Designing a nanobody against an Aquabacterium DUF3297 protein

An arginine on a helix marks the site examined here, on a DUF3297 domain-containing protein from Aquabacterium. The binder is a 126-residue nanobody. All structures and outcomes below come from modelling and remain unverified by experiment.

Target sequence, possibly a single domain: MSDNHAERPALPDHLAVDPRSPHHDRTVLAHDIGIRFNDKERHDVEEYCISEGWVKVAAGKTVDRKGRPLLIKLKGKVEVFYR

Starting nanobody: QVQLVESGGGPVEAGGSLRLSCAASGRTDDILVMAWFRQAPGKEREFLSVLFWASGSTSIADSVKGRFTMSRDPAKITVYLQMNGLKPEDTAVYYCAAITGGLGFRPSDESKYDDWGQGTQVTVSS

Here is the predicted structure of the unmutated complex.
């Protein structure tokens, strides 16, 4: 049985789960991705940018006027990896 | 919103096999992963397996590794749980779940799953 890790794309500098974002990438999002922020693994990231050093996370269960989760930006060291 | 419908549960004798199905409908283009969980009477819900939709890659919980396998039919937008060597302790309600958003989630964290099926009962007699 072939190893499906062999054809994983390079992890981008900037990635968003929102399909309306220009940084959305379904081919990357199809894989098991780990994210460390300030050396601790996070499991609640909605968007990251390595070069600018931030992640965006949901602020609890709060939604905006259009029913989308309210995001907050956290500045810090971002590392991403395939699991 | 994704709707999930499980099927294939029922009574089975110990040592037997069952294949569970979970068909997805609705906004299925948003699916990132689909997973199987189960809940035995009086116990907390237990993660069994996850499938990453676009790649077909799967991961199986250690407690059922070697006996359970997960697969998909992308044309039907359906996942399966093949259960072999069934034991009375496998008696549970089996749930299908899906994640449609988020990065870095742990597949075993049930709180990250956006959509859930109603469950299908598996009863293994000794």
């Amino acid at each position: 049985m072939s190893d499906n890790h062999a054809e994983r794309p390079a992890l981008p500098d900037h990635l968003a789960v929102d399909p309306r974002s220009p940084h959305h990438d379904r081919t990357v999002l199809a894989h098991d991705i780990g994210i460390r922020f300030n050396d601790k693994e996070r499991h609640d990231v909605e968007e990251y940018c390595i070069s600018e050093g931030w992640v965006k996370v949901a602020a609890g269960k709060t939604v905006d006027r259009k029913g989308r989760p309210l995001l907050i930006k956290l500045k810090g060291k971002v590392e991403v990896f395939y699991r | 919103q994704v709707q999930l419908v499980e099927s294939g549960g029922g009574p089975v004798e110990a040592g037997g096999s069952l294949r569970l199905s979970c068909a997805a409908s609705g906004r299925t283009d948003d699916i990132l992963v689909m997973a199987w969980f189960r809940q035995a009477p009086g116990k907390e819900r237990e993660f069994l397996s996850v499938l990453f939709w676009a790649s077909g890659s799967t991961s199986i919980a250690d407690s059922v590794k070697g006996r359970f396998t997960m697969s998909r039919d992308p044309a039907k937008i359906t996942v399966y749980l093949q259960m072999n060597g069934l034991k009375p302790e496998d008696t549970a309600v089996y749930y299908c779940a899906a994640i449609t958003g988020g990065l870095g989630f742990r597949p075993s964290d049930e709180s990250k799953y956006d959509d859930w099926g109603q469950g299908t009962q598996v009863t293994v007699s000794s």

Numbering is sequential along each chain, rather than by an antibody scheme. Substitutions are always in the binder, whose three recognition loops are CDR1, CDR2 and CDR3. Each mutant is compared with the baseline, the best design so far. The first baseline is the starting nanobody, which the model cannot place reliably on the target.

1. What does p.Ser57Met do in CDR2? Result: predicted affinity is essentially unchanged. The longer, nonpolar side chain leaves the binder's placement as uncertain as before, and Ser57 stays.

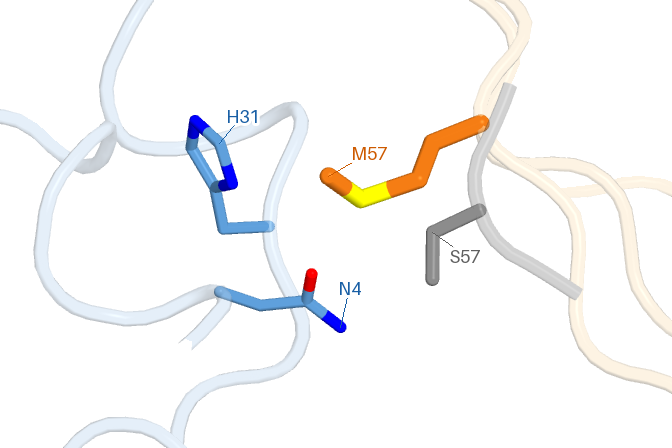
p.Ser57Met near target Asn4 and His31, with the old side chain gray, the new one orange and target residues blue. These views use one predicted model apiece and draw its polar contacts as dashes; the discussion ignores those that don't recur across predictions.

2. What about p.Ser57Arg at the same position? Result: a large predicted gain. The binder now adopts a defined pose, with Arg57 forming a salt bridge to target Asp32. Since methionine does not help, positive charge probably matters more than length alone. This mutant becomes the baseline.

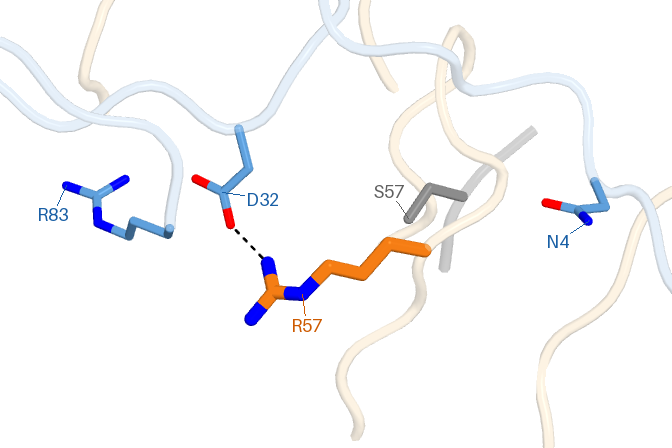
p.Ser57Arg with target Asn4, Asp32 and Arg83.

3. How does p.Phe105His fare in CDR3? Result: it underperforms in silico. Phenylalanine only grazes target His43 and Arg83, whereas the histidine mutant hydrogen-bonds to Arg83 through its backbone. That added bond does not explain the loss, and Phe105 is retained.

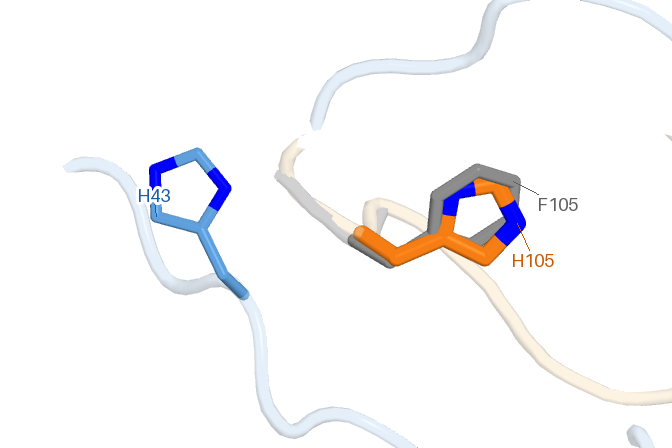
p.Phe105His beside target His43.

4. What follows from p.Asp30Asn in CDR1? Result: predicted affinity decreases sharply. Asp30 rests against target Arg26 and hydrogen-bonds to it through the binder backbone; with asparagine, no reliable pose remains. The side chains are similar in shape, suggesting that negative charge beside the arginine matters. Asp30 stays.

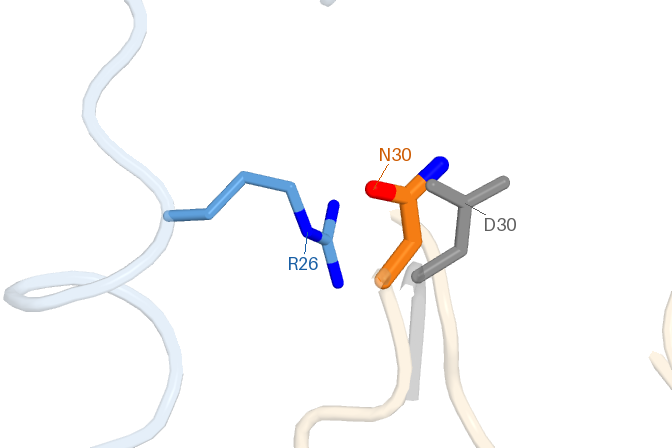
p.Asp30Asn overlaid on the baseline pose, with target Arg26.

5. Next door, what is the effect of p.Asp29Tyr? Result: a predicted loss. Asp29 scarcely reaches target Arg26, while Tyr29 packs against it and makes a backbone hydrogen bond. However, binder Asp30 loses its packing and Thr100 its hydrogen bond with that arginine. The bulky ring may displace more useful partners, and it is not kept.

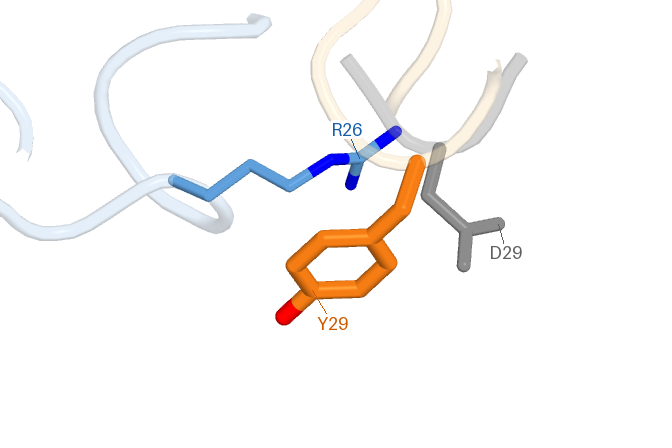
p.Asp29Tyr with target Arg26.

6. How does CDR3 respond to p.Arg106Gln? Result: predicted affinity decreases. Both side chains lie against target His43, so the contacts offer no clear reason. Arginine's charge or longer reach may contribute, and it remains in the baseline.

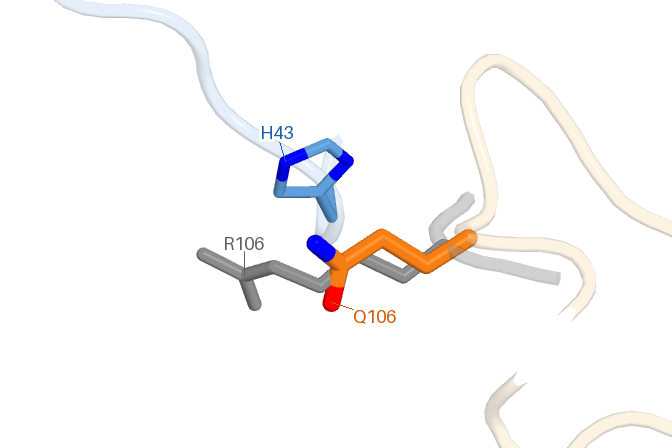
p.Arg106Gln beside target His43.

7. What happens with p.Phe52Asn in CDR2? Result: the mutant underperforms in silico by a wide margin. Phe52 lies against target His31 and Asp32, and with asparagine the model no longer settles on a pose. A small amide probably cannot replace the ring's broad packing surface. Phe52 is retained.

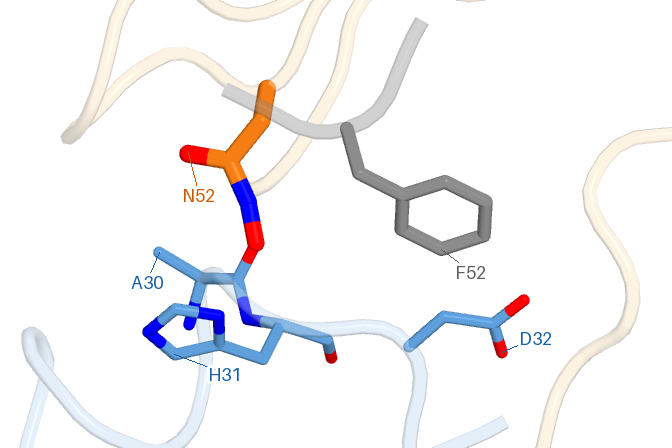
p.Phe52Asn with target Ala30, His31 and Asp32.

8. What does p.Leu103Glu do in CDR3? Result: a large predicted loss. Leu103 nestles among target Val17, Leu29, Ile33, Ile35, Val45 and Tyr48, while the glutamate mutant has no dependable placement. Burying a charge in this hydrophobic pocket would mean shedding water with little compensation, a likely reason for the loss. Leu103 stays.

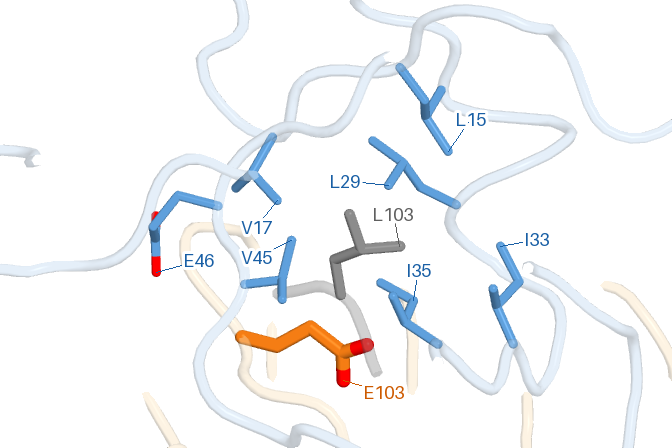
p.Leu103Glu overlaid on the baseline pose, with target residues including Val17, Leu29, Ile33, Ile35 and Val45.

9. Back in CDR2, how does p.Ala54Gly compare? Result: predicted affinity increases markedly. Glycine gives up alanine's packing on target Ala30 and His31 but keeps the hydrogen bond between its backbone and that of Ala30. Elsewhere, binder Phe105 gains a backbone hydrogen bond to target Arg83. Removing the methyl group may relieve crowding or allow a more comfortable loop conformation. This is the new baseline.

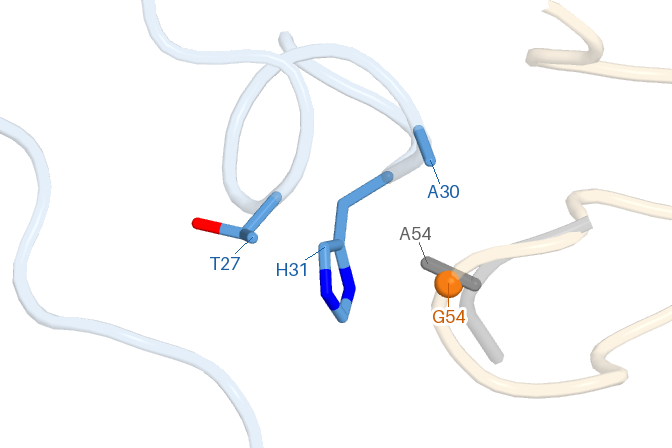
p.Ala54Gly with target Thr27, Ala30 and His31.

10. What comes of p.Thr100Ile in CDR3? Result: it underperforms in silico. The backbone of Thr100 hydrogen-bonds to target Arg26, whereas Ile100 merely brushes that residue. A larger, nonpolar side chain may shift the backbone out of position, and threonine is kept.

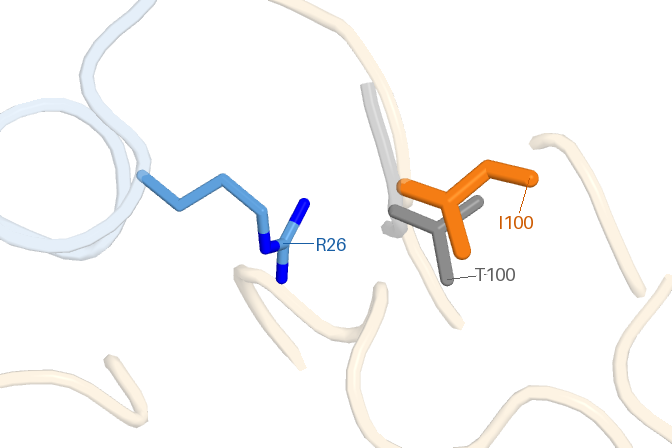
p.Thr100Ile with target Arg26.

11. What does p.Gly104Ala change in the same loop? Result: predicted affinity holds about level. Alanine preserves the backbone hydrogen bond to target His43 and adds packing on Gly34 and Ile35, but binder Phe105 loses its bond to target Arg83. These effects may cancel, and the baseline stands.

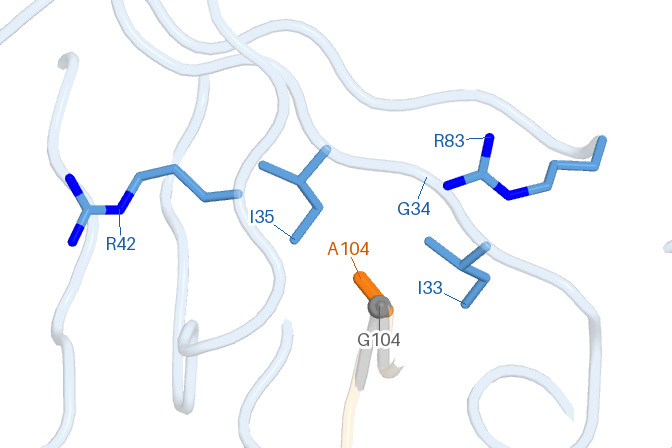
p.Gly104Ala with target Ile33, Gly34, Ile35, Arg42 and Arg83.

12. How does p.Leu32Asn fare in CDR1? Result: predicted affinity decreases steeply. Both residues pack on target Leu29 and Ala30, and asparagine even adds a hydrogen bond to the Leu29 backbone. This nonpolar helix face probably favors leucine's hydrophobic surface over an extra polar bond. Leu32 stays.

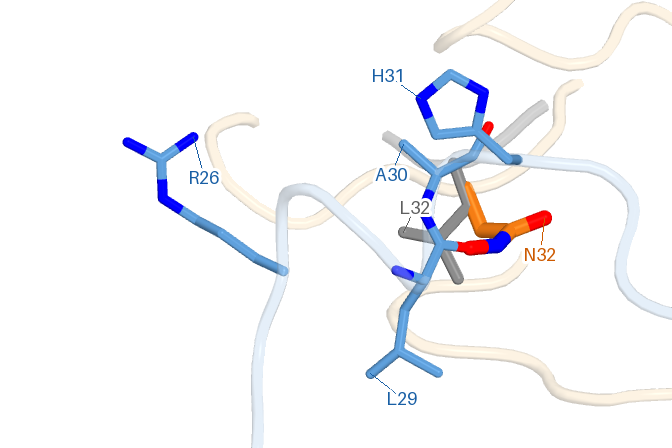
p.Leu32Asn with target Arg26, Leu29, Ala30 and His31.

13. What happens when p.Gly54Ala in CDR2 joins p.Thr100Tyr, p.Phe105Gln and p.Arg106Ser in CDR3? Result: a large predicted loss. In the baseline, binder residues 54, 100 and 105 make backbone hydrogen bonds with target Ala30, Arg26 and Arg83 respectively, and Arg106 packs on target His43. The mutant cannot be placed reliably. Earlier comparisons favor the baseline residue at each position, but no single substitution can be blamed here. None is carried forward.

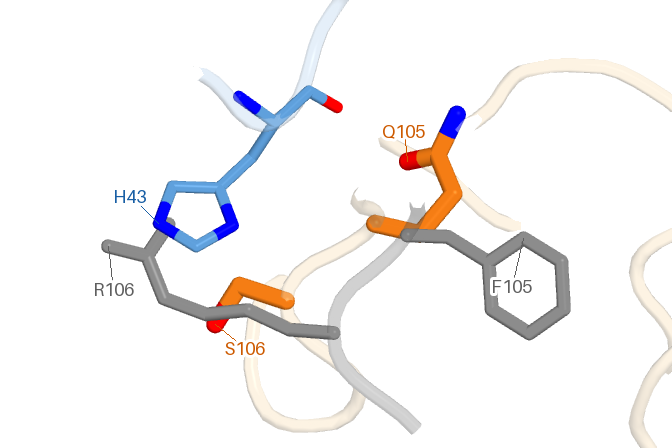
p.Phe105Gln and p.Arg106Ser with target His43.

14. What is the effect of p.Gly101Asn in CDR3? Result: no appreciable predicted change. Glycine skims target Val17; asparagine also reaches Pro19 and His24, but just as lightly. Binder Phe105 again loses its hydrogen bond to target Arg83. There seems to be room for the amide without a net benefit, so the baseline is unchanged.

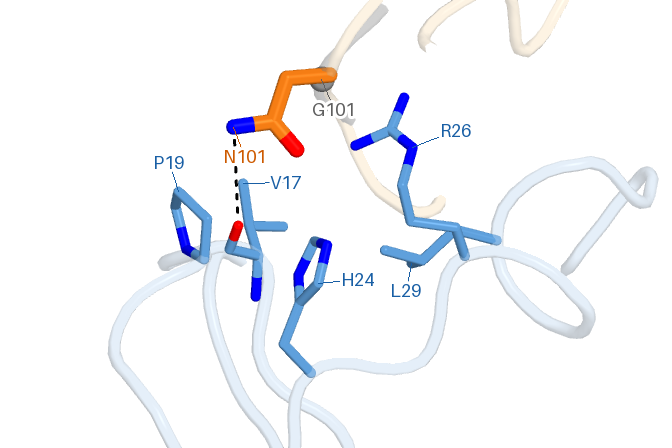
p.Gly101Asn with target Val17, Pro19, His24, Arg26 and Leu29.

15. How do p.Asp29Ser and p.Val33Ala in CDR1 combine with p.Gly101Asn and p.Gly104Ala in CDR3? Result: the mutant outperforms the baseline in silico. Binder position 29 still only grazes target Arg26, and position 33 has no stable target contact before or after. Asn101 now hydrogen-bonds to the backbone of target Val17, while Ala104 packs on target Ile33 and Ile35 and keeps its backbone bond to His43. Binder Leu32 gains packing on target Arg26, and binder Arg57 on target Asp32 and Arg83, although the Phe105 bond to Arg83 disappears. Neither CDR3 substitution helps alone, so the gain may come from the CDR1 changes or from cooperation within the set. All four enter the baseline.

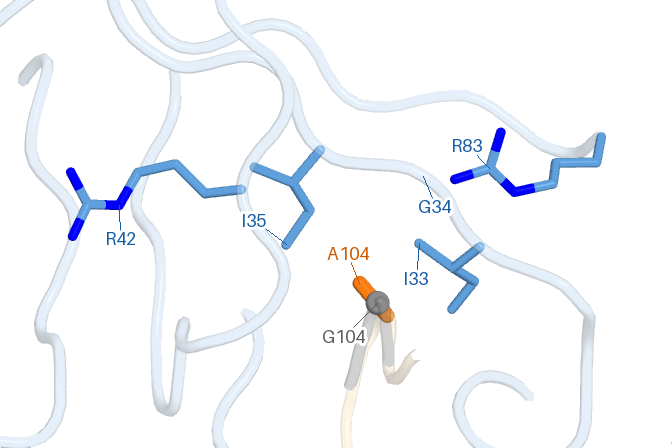
p.Gly104Ala in the combined mutant, with target Ile33, Gly34, Ile35, Arg42 and Arg83.

16. What does p.Ser29Thr do in CDR1? Result: it performs about equally in silico. Both small hydroxyl-bearing residues make only glancing contact with target Arg26, so the added methyl group appears to matter little. Ser29 stays.

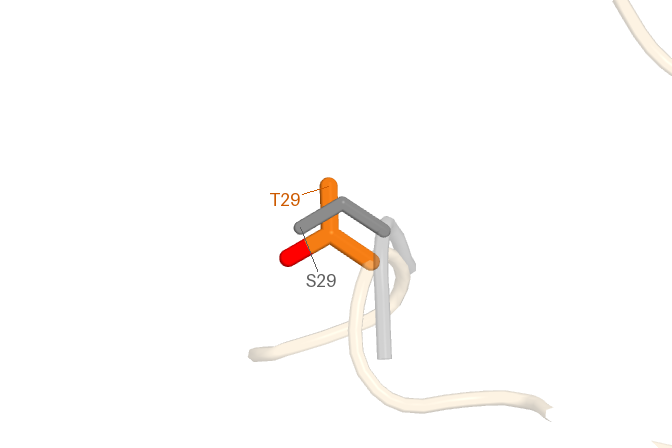
Close-up of p.Ser29Thr, with no target residue near enough to be drawn.

The best design overall is mutant 15, carrying p.Asp29Ser, p.Val33Ala, p.Ala54Gly, p.Ser57Arg, p.Gly101Asn and p.Gly104Ala. It shows a large predicted gain over the starting nanobody, and its interface is modelled with confidence.

Final sequence: QVQLVESGGGPVEAGGSLRLSCAASGRTSDILAMAWFRQAPGKEREFLSVLFWGSGRTSIADSVKGRFTMSRDPAKITVYLQMNGLKPEDTAVYYCAAITNGLAFRPSDESKYDDWGQGTQVTVSS

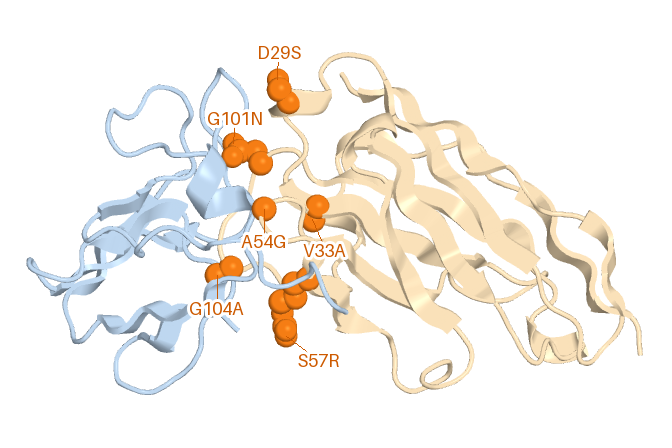
The final complex, with the target pale blue, the binder pale orange and side chains that differ from the start as orange spheres.

What does this target want from a binder? The predictions favor hydrophobic packing surrounded by complementary charges. Binder Leu103 fills the pocket formed by target Val17, Leu29, Ile33, Ile35 and Val45. Binder Leu32 covers the target helix, and the Phe52 ring lies on target His31 and Asp32. Around them, the favored pairings are binder Arg57 with target Asp32, and binder Asp30 beside target Arg26.

Backbone hydrogen bonds complete the modelled interface. Binder Trp53 and Gly54 pair with target Ala30, with glycine preferred over alanine at 54, and binder Thr100 engages target Arg26. Phe105 and Arg106 are worth retaining in the binder, though the reasons are less clear, while Asn101 and Ala104 are favored only in combination with Ser29 and Ala33.

The predictions argue against polar or charged replacements at binder positions 32, 52 and 103, neutralizing Asp30, and bulky side chains at 29 or 100. An added hydrogen bond is unlikely to pay if it costs hydrophobic packing or displaces a neighbor's contacts.